# A helical minibinder on an SCP2 sterol-binding domain

The binder covered a largely hydrophobic surface of bovine SCP2 sterol-binding domain-containing protein 1, where strands and helices presented phenylalanine, leucine and valine side chains, bordered by polar and charged residues.

Target sequence: MWKRIDHQLKIKAGDGPQAGQFKELGPGREPAVPHPLSLSEFQTVPVFEDISQHVKEVGSQLVKKVNAIFQLDITKDGKTVHQWTIDLKNGSGDTYRGPARLPADTVFTIPEPVFMELILGKMNPQKAFLAGKFKVSGKVLLGQKLERVFKDWAKW

Starting binder, 64 residues: MLKILVQMLLAAAIQQVIEEKAKKAGDEELKKRLMSEFVKFVDENPSKDNLSGMTEFIDEIESL

Backbone model:
């Protein structure tokens, strides 16, 4: 349910004939929220499986070079609706659903619509970060290690 | 997909380096100036594949 009482709560009743009530969100009356859980699950699972496959192929190398645990929290209305973990610290690496089983070094907190636009290539990640559309917390300087590992891998 | 995560993480890394540099200098105005340079870098380099440029930006900030 949309928890925010319409941010247009100012009364429009005195402004014009079509503005009787200032309730755009009415509970259950707004079809503007597509059923994002089912749609996002269908689109995000293949992406995470691609990461999982790469970790299975070269995880031992990634663990040696990165030595960190990354957690992705996908949120809706401030609540986490999906979680994935990429463990490049323990063993030969692992990926799994749910929160990190050992303390994560880095956590991505991304609203579901933002995540979808990013993976579809419709949103620039740097501009999205500068606009405050998602949060990254923890050891963010690990990005330099990941960049070098990714460049070696992604060349091909 | 992994590239997107790297891009997201590097952007956060740049902000953290800027904030740490400004904190060490005790200069909040330095933070504002360096963030402005980062915004300018992103605007001038709209390519999604500007990762090495972002890494170089971090090195430049740390060298101040």
């Amino acid at each position: 349910m949309w928890k925010r009482i319409d941010h247009q709560l100012k009364i429009k009743a005195g402004d014009g004939p079509q503005a009787g009530q200032f309730k755009e969100l009415g509970p259950g009356r707004e079809p503007a929220v597509p059923h994002p859980l089912s749609l996002s699950e269908f689109q995000t699972v293949p992406v995470f499986e691609d990461i999982s496959q790469h970790v299975k192929e070269v995880g031992s190398q990634l663990v040696k070079k990165v030595n960190a645990i990354f957690q992705l929290d996908i949120t809706k209305d401030g609540k986490t609706v999906h979680q994935w973990t990429i463990d490049l610290k323990n063993g030969s690496g692992d990926t799994y659903r749910g929160p990190a089983r050992l303390p994560a070094d880095t956590v991505f907190t991304i609203p579901e619509p933002v995540f979808m636009e990013l993976i579809l290539g419709k949103m620039n990640p740097q501009k999205a970060f500068l606009a405050g559309k998602f949060k990254v917390s923890g050891k963010v300087l690990l990005g330099q290690k990941l960049e070098r590992v990714f460049k070696d891998w992604a060349k091909w | 997909m992994l590239k997107i995560l790297v891009q997201m993480l590097l952007a956060a890394a740049i902000q953290q380096v800027i904030e740490e540099k400004a904190k060490k200098a005790g200069d909040e105005e330095l933070k504002k100036r360096l963030m402005s340079e980062f915004v300018k870098f992103v605007d001038e380099n709209p390519s999604k594949d500007n990762l090495s440029g972002m890494t170089e930006f971090i090195d430049e900030i740390e060298s101040l």

Every structure and binding outcome described here was computed, not measured.

The binder's first helix laid Leu5, Met8 and Leu9 against target Phe108 and its neighbours. Its second helix covered target Leu130, and its third reached target Gln144 and Glu147. Each step made substitutions in the best binder so far, called the parent.

## The loop near target Asn124 and the patch around Phe129

Step 1 changed Ser47 to Gly in the loop between the second and third helices, where serine had no lasting contact with the target. Predicted affinity stayed about level, and the parent was kept. Glycine only grazed target Asn124, suggesting that little depended on this side chain.

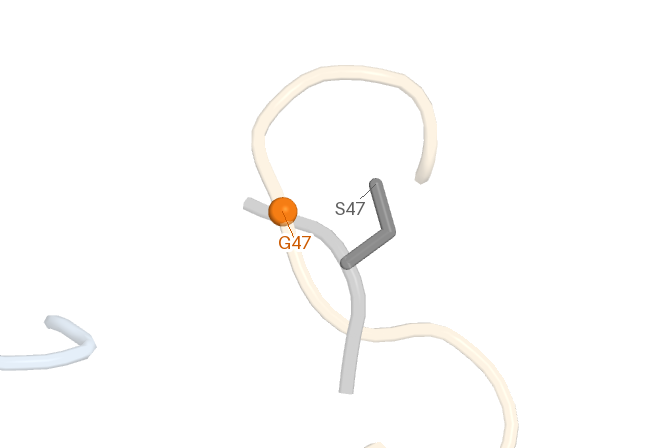
Ser47 to Gly, with the old side chain gray and the new one orange; target residues, blue in close-ups, were too distant to draw here. Dashes in these pictures mark polar contacts in a single prediction; the discussion ignores those that don't recur across predictions.

Step 2 changed Ala11 to His and Ala12 to Tyr in the first helix. Ala11 had rested on target Gln126 and Phe129, and Ala12 on target Phe129, Val136 and Val140. The predicted effect was negative, and the pair was dropped. The binder could no longer be placed reliably. Rings probably did not fit where methyl groups had sat, although neither substitution was tested alone.

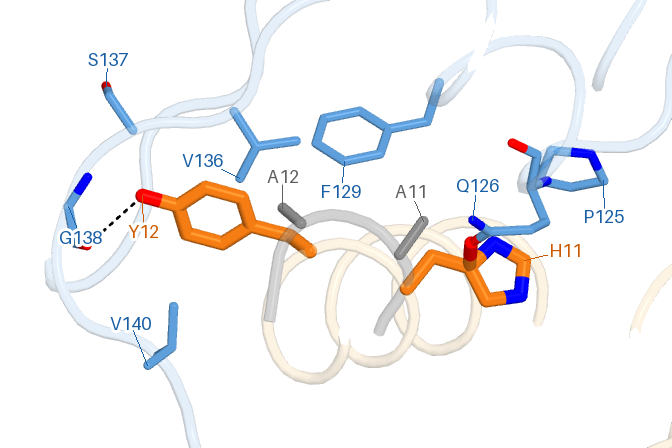
Ala11 to His and Ala12 to Tyr, near target Gln126, Phe129, Val136 and Val140.

Step 3 changed Pro46 to Asp, at a loop position whose backbone hydrogen-bonded to target Asn124. This was predicted to be harmless but no real gain, so the parent stood. Aspartate hydrogen-bonded to target Asn124 and formed a salt bridge with target Lys127. Such charge pairs often barely repay the cost of shedding water, which may have applied here.

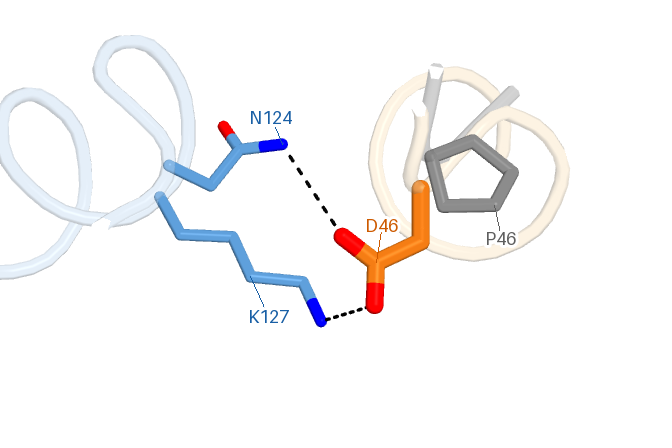
Pro46 to Asp, beside target Asn124 and Lys127.

## The target helix carrying Gln144 and Glu147

Step 4 changed Thr55 to Ser and Glu62 to Arg in the third helix. Thr55 had brushed target Glu147, while Glu62 had no regular partner. Predicted affinity rose, and this design became the parent. Ser55 hydrogen-bonded to target Gln144 through both backbone and side chain, and binder Asp59 bonded to it too. Arg62 only skimmed target Leu141 and Gln144. A glutamine amide both donates and accepts hydrogen bonds, so this network was a plausible cause, but the credit belonged to the pair.

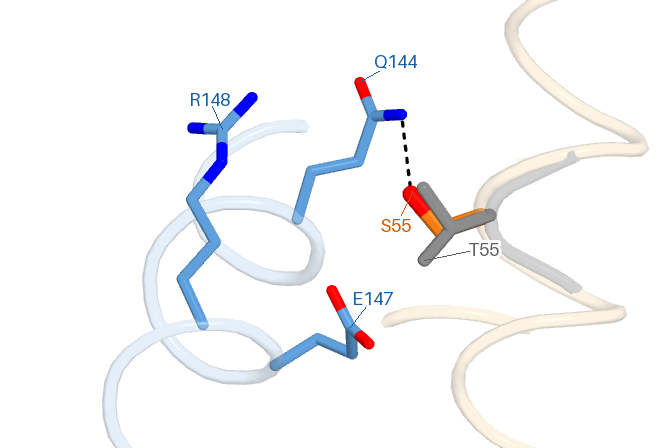
Thr55 to Ser, with target Gln144, Glu147 and Arg148.

Step 5 changed Val6 to Thr and Asp27 to Ser. Val6, in the first helix, had leaned on target Leu146 and Glu147; Asp27 lay in a loop outside the interface. The predicted effect was neutral, and neither was retained. Threonine, shaped much like valine, kept the same partners, and Ser27 remained uninvolved.

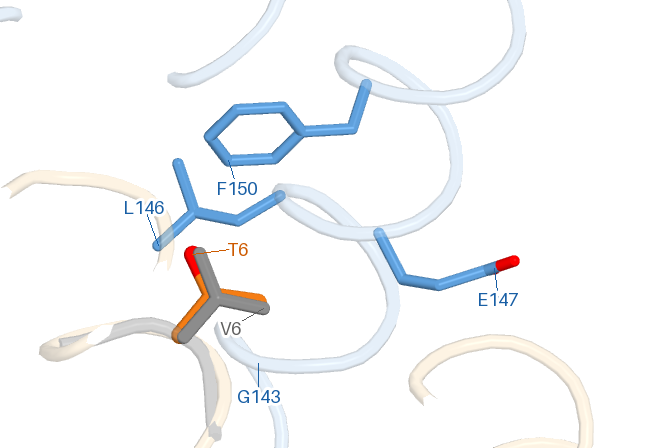
Val6 to Thr, near target Gly143, Leu146, Glu147 and Phe150.

Step 6 changed Leu51 to His in the third helix, where leucine made only glancing contact with target Glu147. The substitution was predicted to be slightly helpful and was carried forward. Histidine hydrogen-bonded to that glutamate and lay against target Lys151 and Trp156. A polar ring probably suited this charged edge better than a hydrocarbon did.

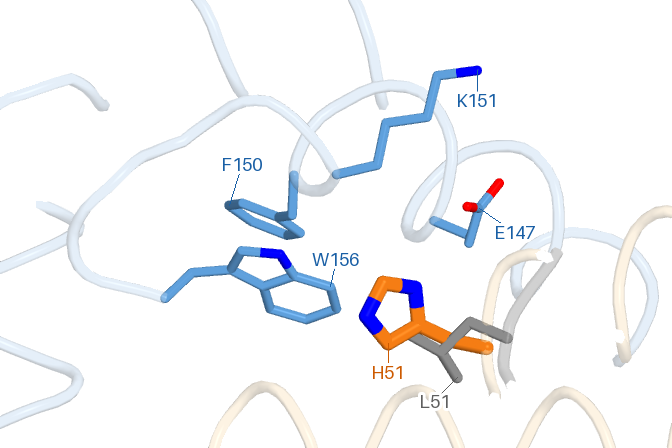
Leu51 to His, among target Glu147, Phe150, Lys151 and Trp156.

## The flanks at target Trp156 and Leu130

Step 7 combined Lys3 to Arg with Pro46 to Asp. Lys3, in the first helix, had touched target Trp156 and hydrogen-bonded to its backbone; Pro46 had no persistent contact in this parent. The variant was expected to be a weaker binder and was set aside. Arg3 kept the lysine's interactions and reached target Ile5 and Gln8, while Asp46 again engaged target Asn124 and Lys127. Elsewhere, binder Asn50 lost its hydrogen bond to target Gln126 as binder Gln7 gained one. These exchanges did not clearly explain the decline.

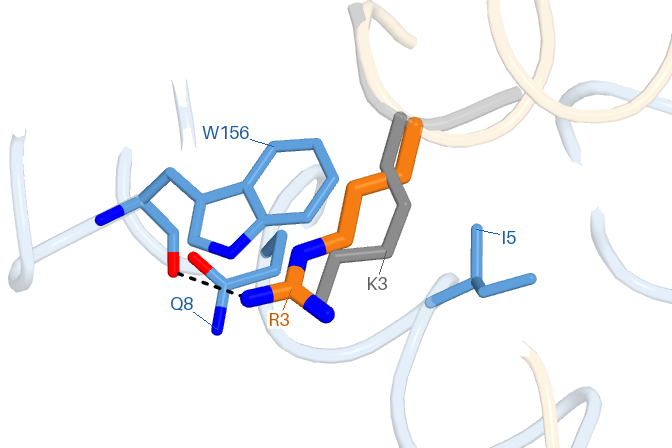
Lys3 to Arg, with target Ile5, Gln8 and Trp156.

Step 8 changed Phe38 to Thr in the second helix, where the ring had covered target Leu130. Predicted affinity fell, so phenylalanine stayed. Threonine still met that leucine, but contacts shifted at the binder's amino terminus. The small polar side chain probably buried less surface and may have supported the binder's own fold less well.

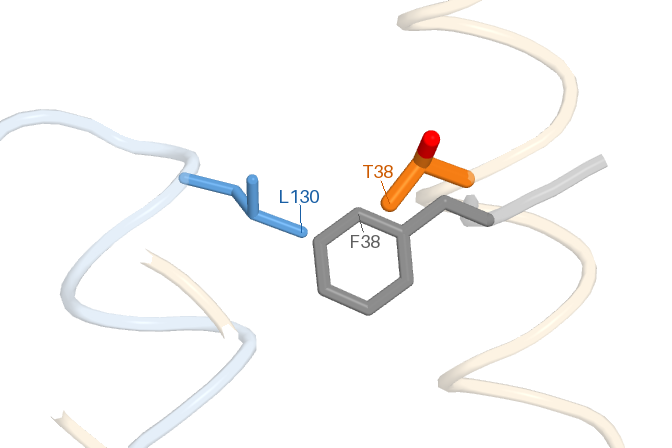
Phe38 to Thr, against target Leu130.

## The core around target Phe108 and Leu146

Step 9 changed Leu9 to Met and Val42 to Ala. Leu9 had sat against target Phe108, Val140, Leu142 and Gly143, and Val42, in the second helix, against target Gln126 and Lys127. The pair was predicted to be advantageous and gave the new parent. Met9 kept the leucine's partners and added target Phe70, Thr106 and Leu146, while Ala42 touched only target Gln126. The longer, flexible methionine likely filled the pocket more fully, though its share could not be separated from the alanine's.

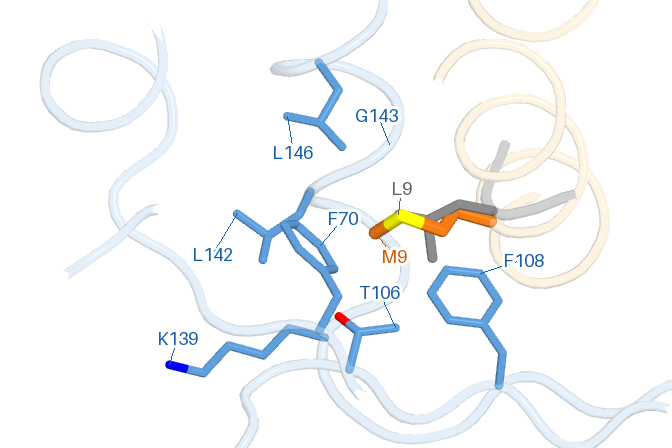
Leu9 to Met, among target Phe70, Thr106, Phe108, Leu142 and Leu146.

Step 10 paired Val6 to Thr with Pro46 to Asp. Val6 now touched target Leu146, Glu147, Phe150 and Trp156, and the Pro46 backbone bonded to target Asn124. Predicted affinity hardly moved, leaving the parent in place. Thr6 traded the aromatic partners for target Gly143, and Asp46 again formed its salt bridge with target Lys127, apparently without net benefit.

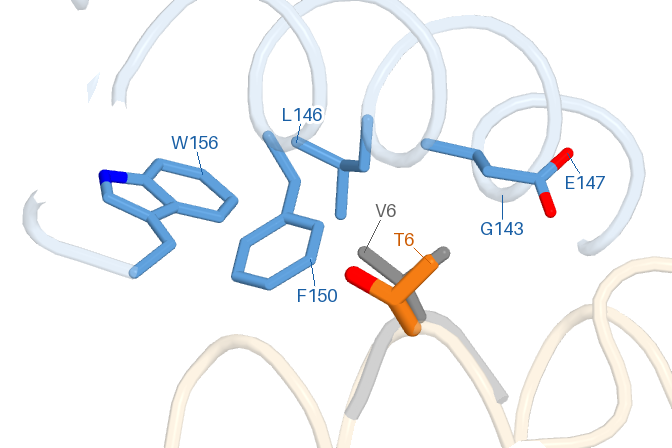
Val6 to Thr, with target Gly143, Leu146, Glu147, Phe150 and Trp156.

Step 11 changed Leu5 to Glu and Phe41 to Thr. Leu5 had pressed on target Phe108, while Phe41, in the second helix, just reached target Gln126. The predicted effect was strongly negative, and the variant was discarded. No dependable binding arrangement emerged. Burying a carboxylate among hydrophobic residues was a likely cause, but losing Phe41 might also have loosened the binder's fold.

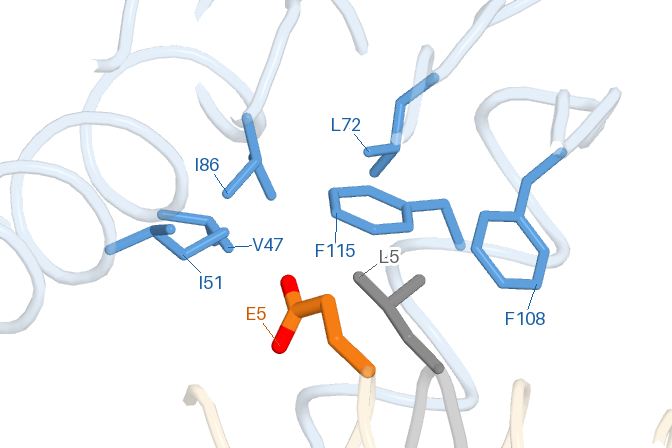
Leu5 to Glu, near target Ile51, Leu72, Ile86, Phe108 and Phe115.

Step 12 changed Met9 to Glu and Lys48 to Ile. Met9 had occupied the pocket by target Phe70 and Phe108, whereas the loop residue Lys48 had no stable target partner. Together they were predicted to be severely damaging and were not kept. The binder shifted on the target, with Ile48 meeting target Pro125. Glu9 hydrogen-bonded to target Thr106 and still touched target Phe108 and Leu146, but lost the rest of the pocket. That bond probably could not pay for a buried charge, though Ile48 may have contributed to the loss.

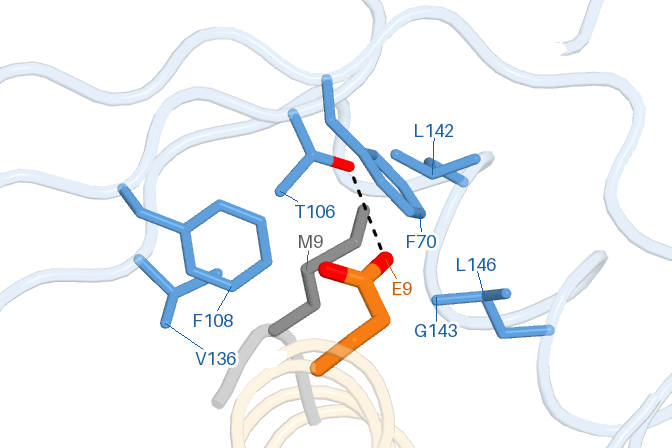
Met9 to Glu, among target Phe70, Thr106, Phe108 and Leu146.

## The rim at target Phe150, Trp156 and Phe129

Step 13 changed Val6 to Thr and Lys24 to Glu, both in the first helix. Val6 had contacted target Leu146, Glu147, Phe150 and Trp156; Lys24 lay off the interface. The pair was predicted to be tolerated, without displacing the parent. Thr6 kept all but the tryptophan, and Glu24 found no target partner, probably why reversing the charge mattered little.

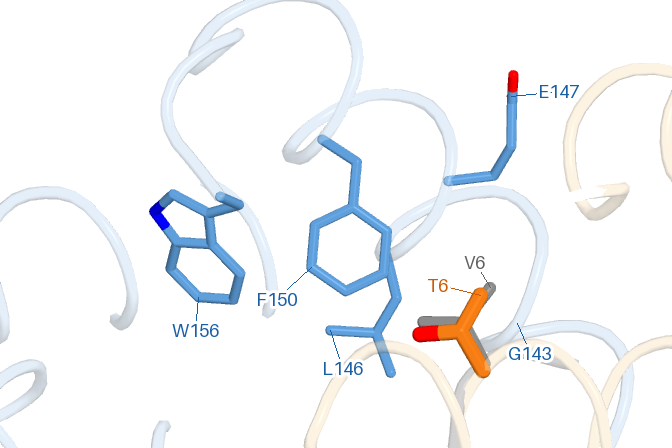
Val6 to Thr, beside target Leu146, Glu147, Phe150 and Trp156.

Step 14 joined Val6 to Thr, from the same surroundings, with Asp59 to Asn in the third helix, where aspartate had hydrogen-bonded to target Gln144. The variant was expected to bind about as well as the parent, which remained. Thr6 exchanged target Trp156 for Gly143. Asn59 preserved the hydrogen bond, suggesting that it did not require a charge.

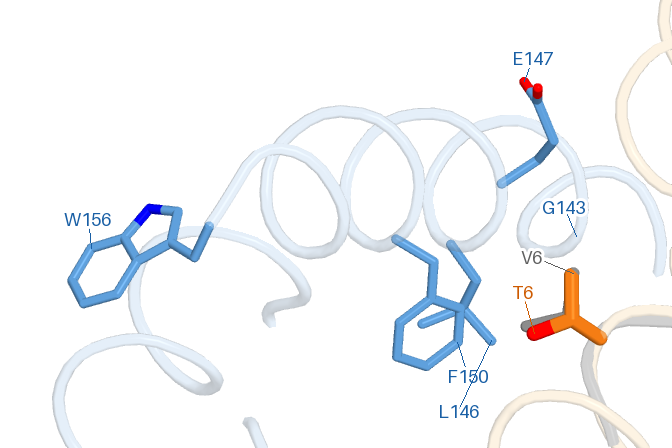
Val6 to Thr, shown with target Gly143, Leu146, Glu147, Phe150 and Trp156.

Step 15 changed only Lys3 to Arg, where lysine had lain against target Trp156. Predicted affinity was essentially unchanged, and lysine was kept. Arginine, also long and positively charged, met the same tryptophan. Each substitution from step 7 had thus been neutral alone, so that decline may have reflected their combination or that particular parent.

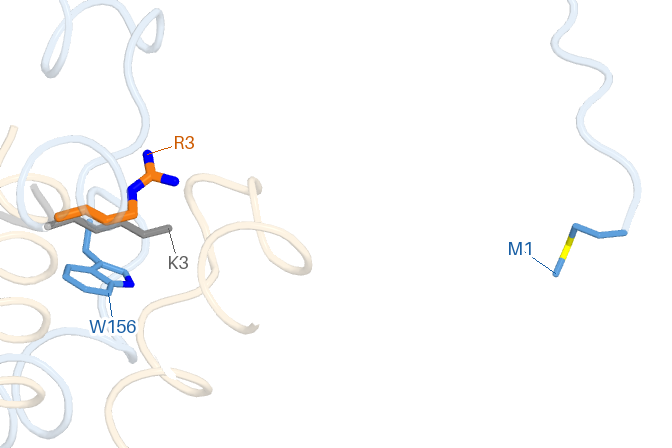
Lys3 to Arg, near target Met1 and Trp156.

Step 16 combined Lys3 to Arg with Gln15 to Met, at first-helix positions touching target Trp156 and Phe129, respectively. The predicted effect was negligible, and neither was adopted. Both new side chains kept those partners, so extra hydrophobicity at binder position 15 seemed to offer little.

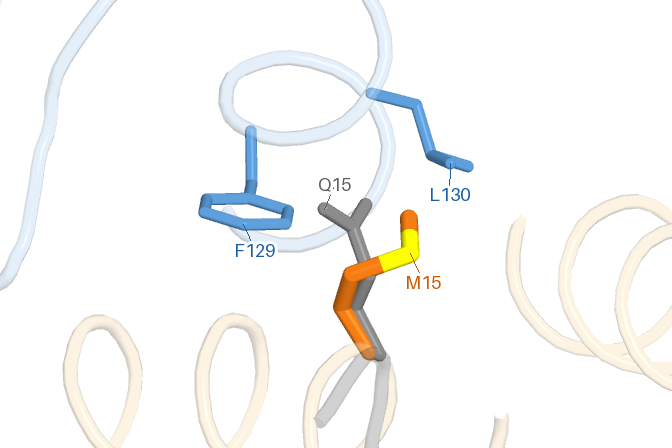
Gln15 to Met, beside target Phe129 and Leu130.

## The interface as a whole

The best design came from step 9 and carried Leu9 to Met, Val42 to Ala, Leu51 to His, Thr55 to Ser and Glu62 to Arg. It was expected to be a much stronger binder than the starting design, although its interface was modelled with only moderate confidence.

Final binder: MLKILVQMMLAAAIQQVIEEKAKKAGDEELKKRLMSEFVKFADENPSKDNHSGMSEFIDEIRSL

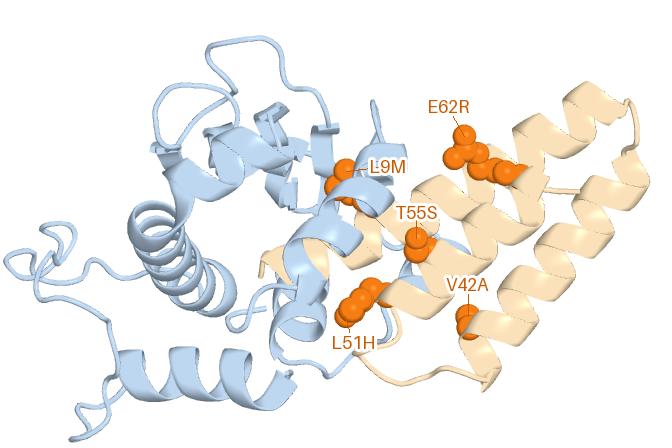
The final complex, with the target pale blue, the binder pale orange and the side chains that differ from the start as orange spheres.

The predictions favored a hydrophobic first helix against target Phe108, carried by binder Leu5, Met8 and Met9, with small residues at positions 11 and 12 and a large nonpolar Phe38 over target Leu130. Along the polar edge they favored hydrogen-bonding partners: His51 for target Glu147, and Ser55 with Asp or Asn at position 59 for target Gln144. Met9 and Ser55 were favored in the company of Ala42 and Arg62, respectively.

Binder positions 6, 15, 24, 27 and 47 accepted the alternatives tried, and a salt bridge from position 46 brought no predicted gain. The predictions argued against a small polar residue at position 38 and against combining Arg3 with Asp46. On the evidence of paired substitutions, they also disfavored bulky rings at positions 11 and 12 and, most strongly, negative charge at positions 5 and 9.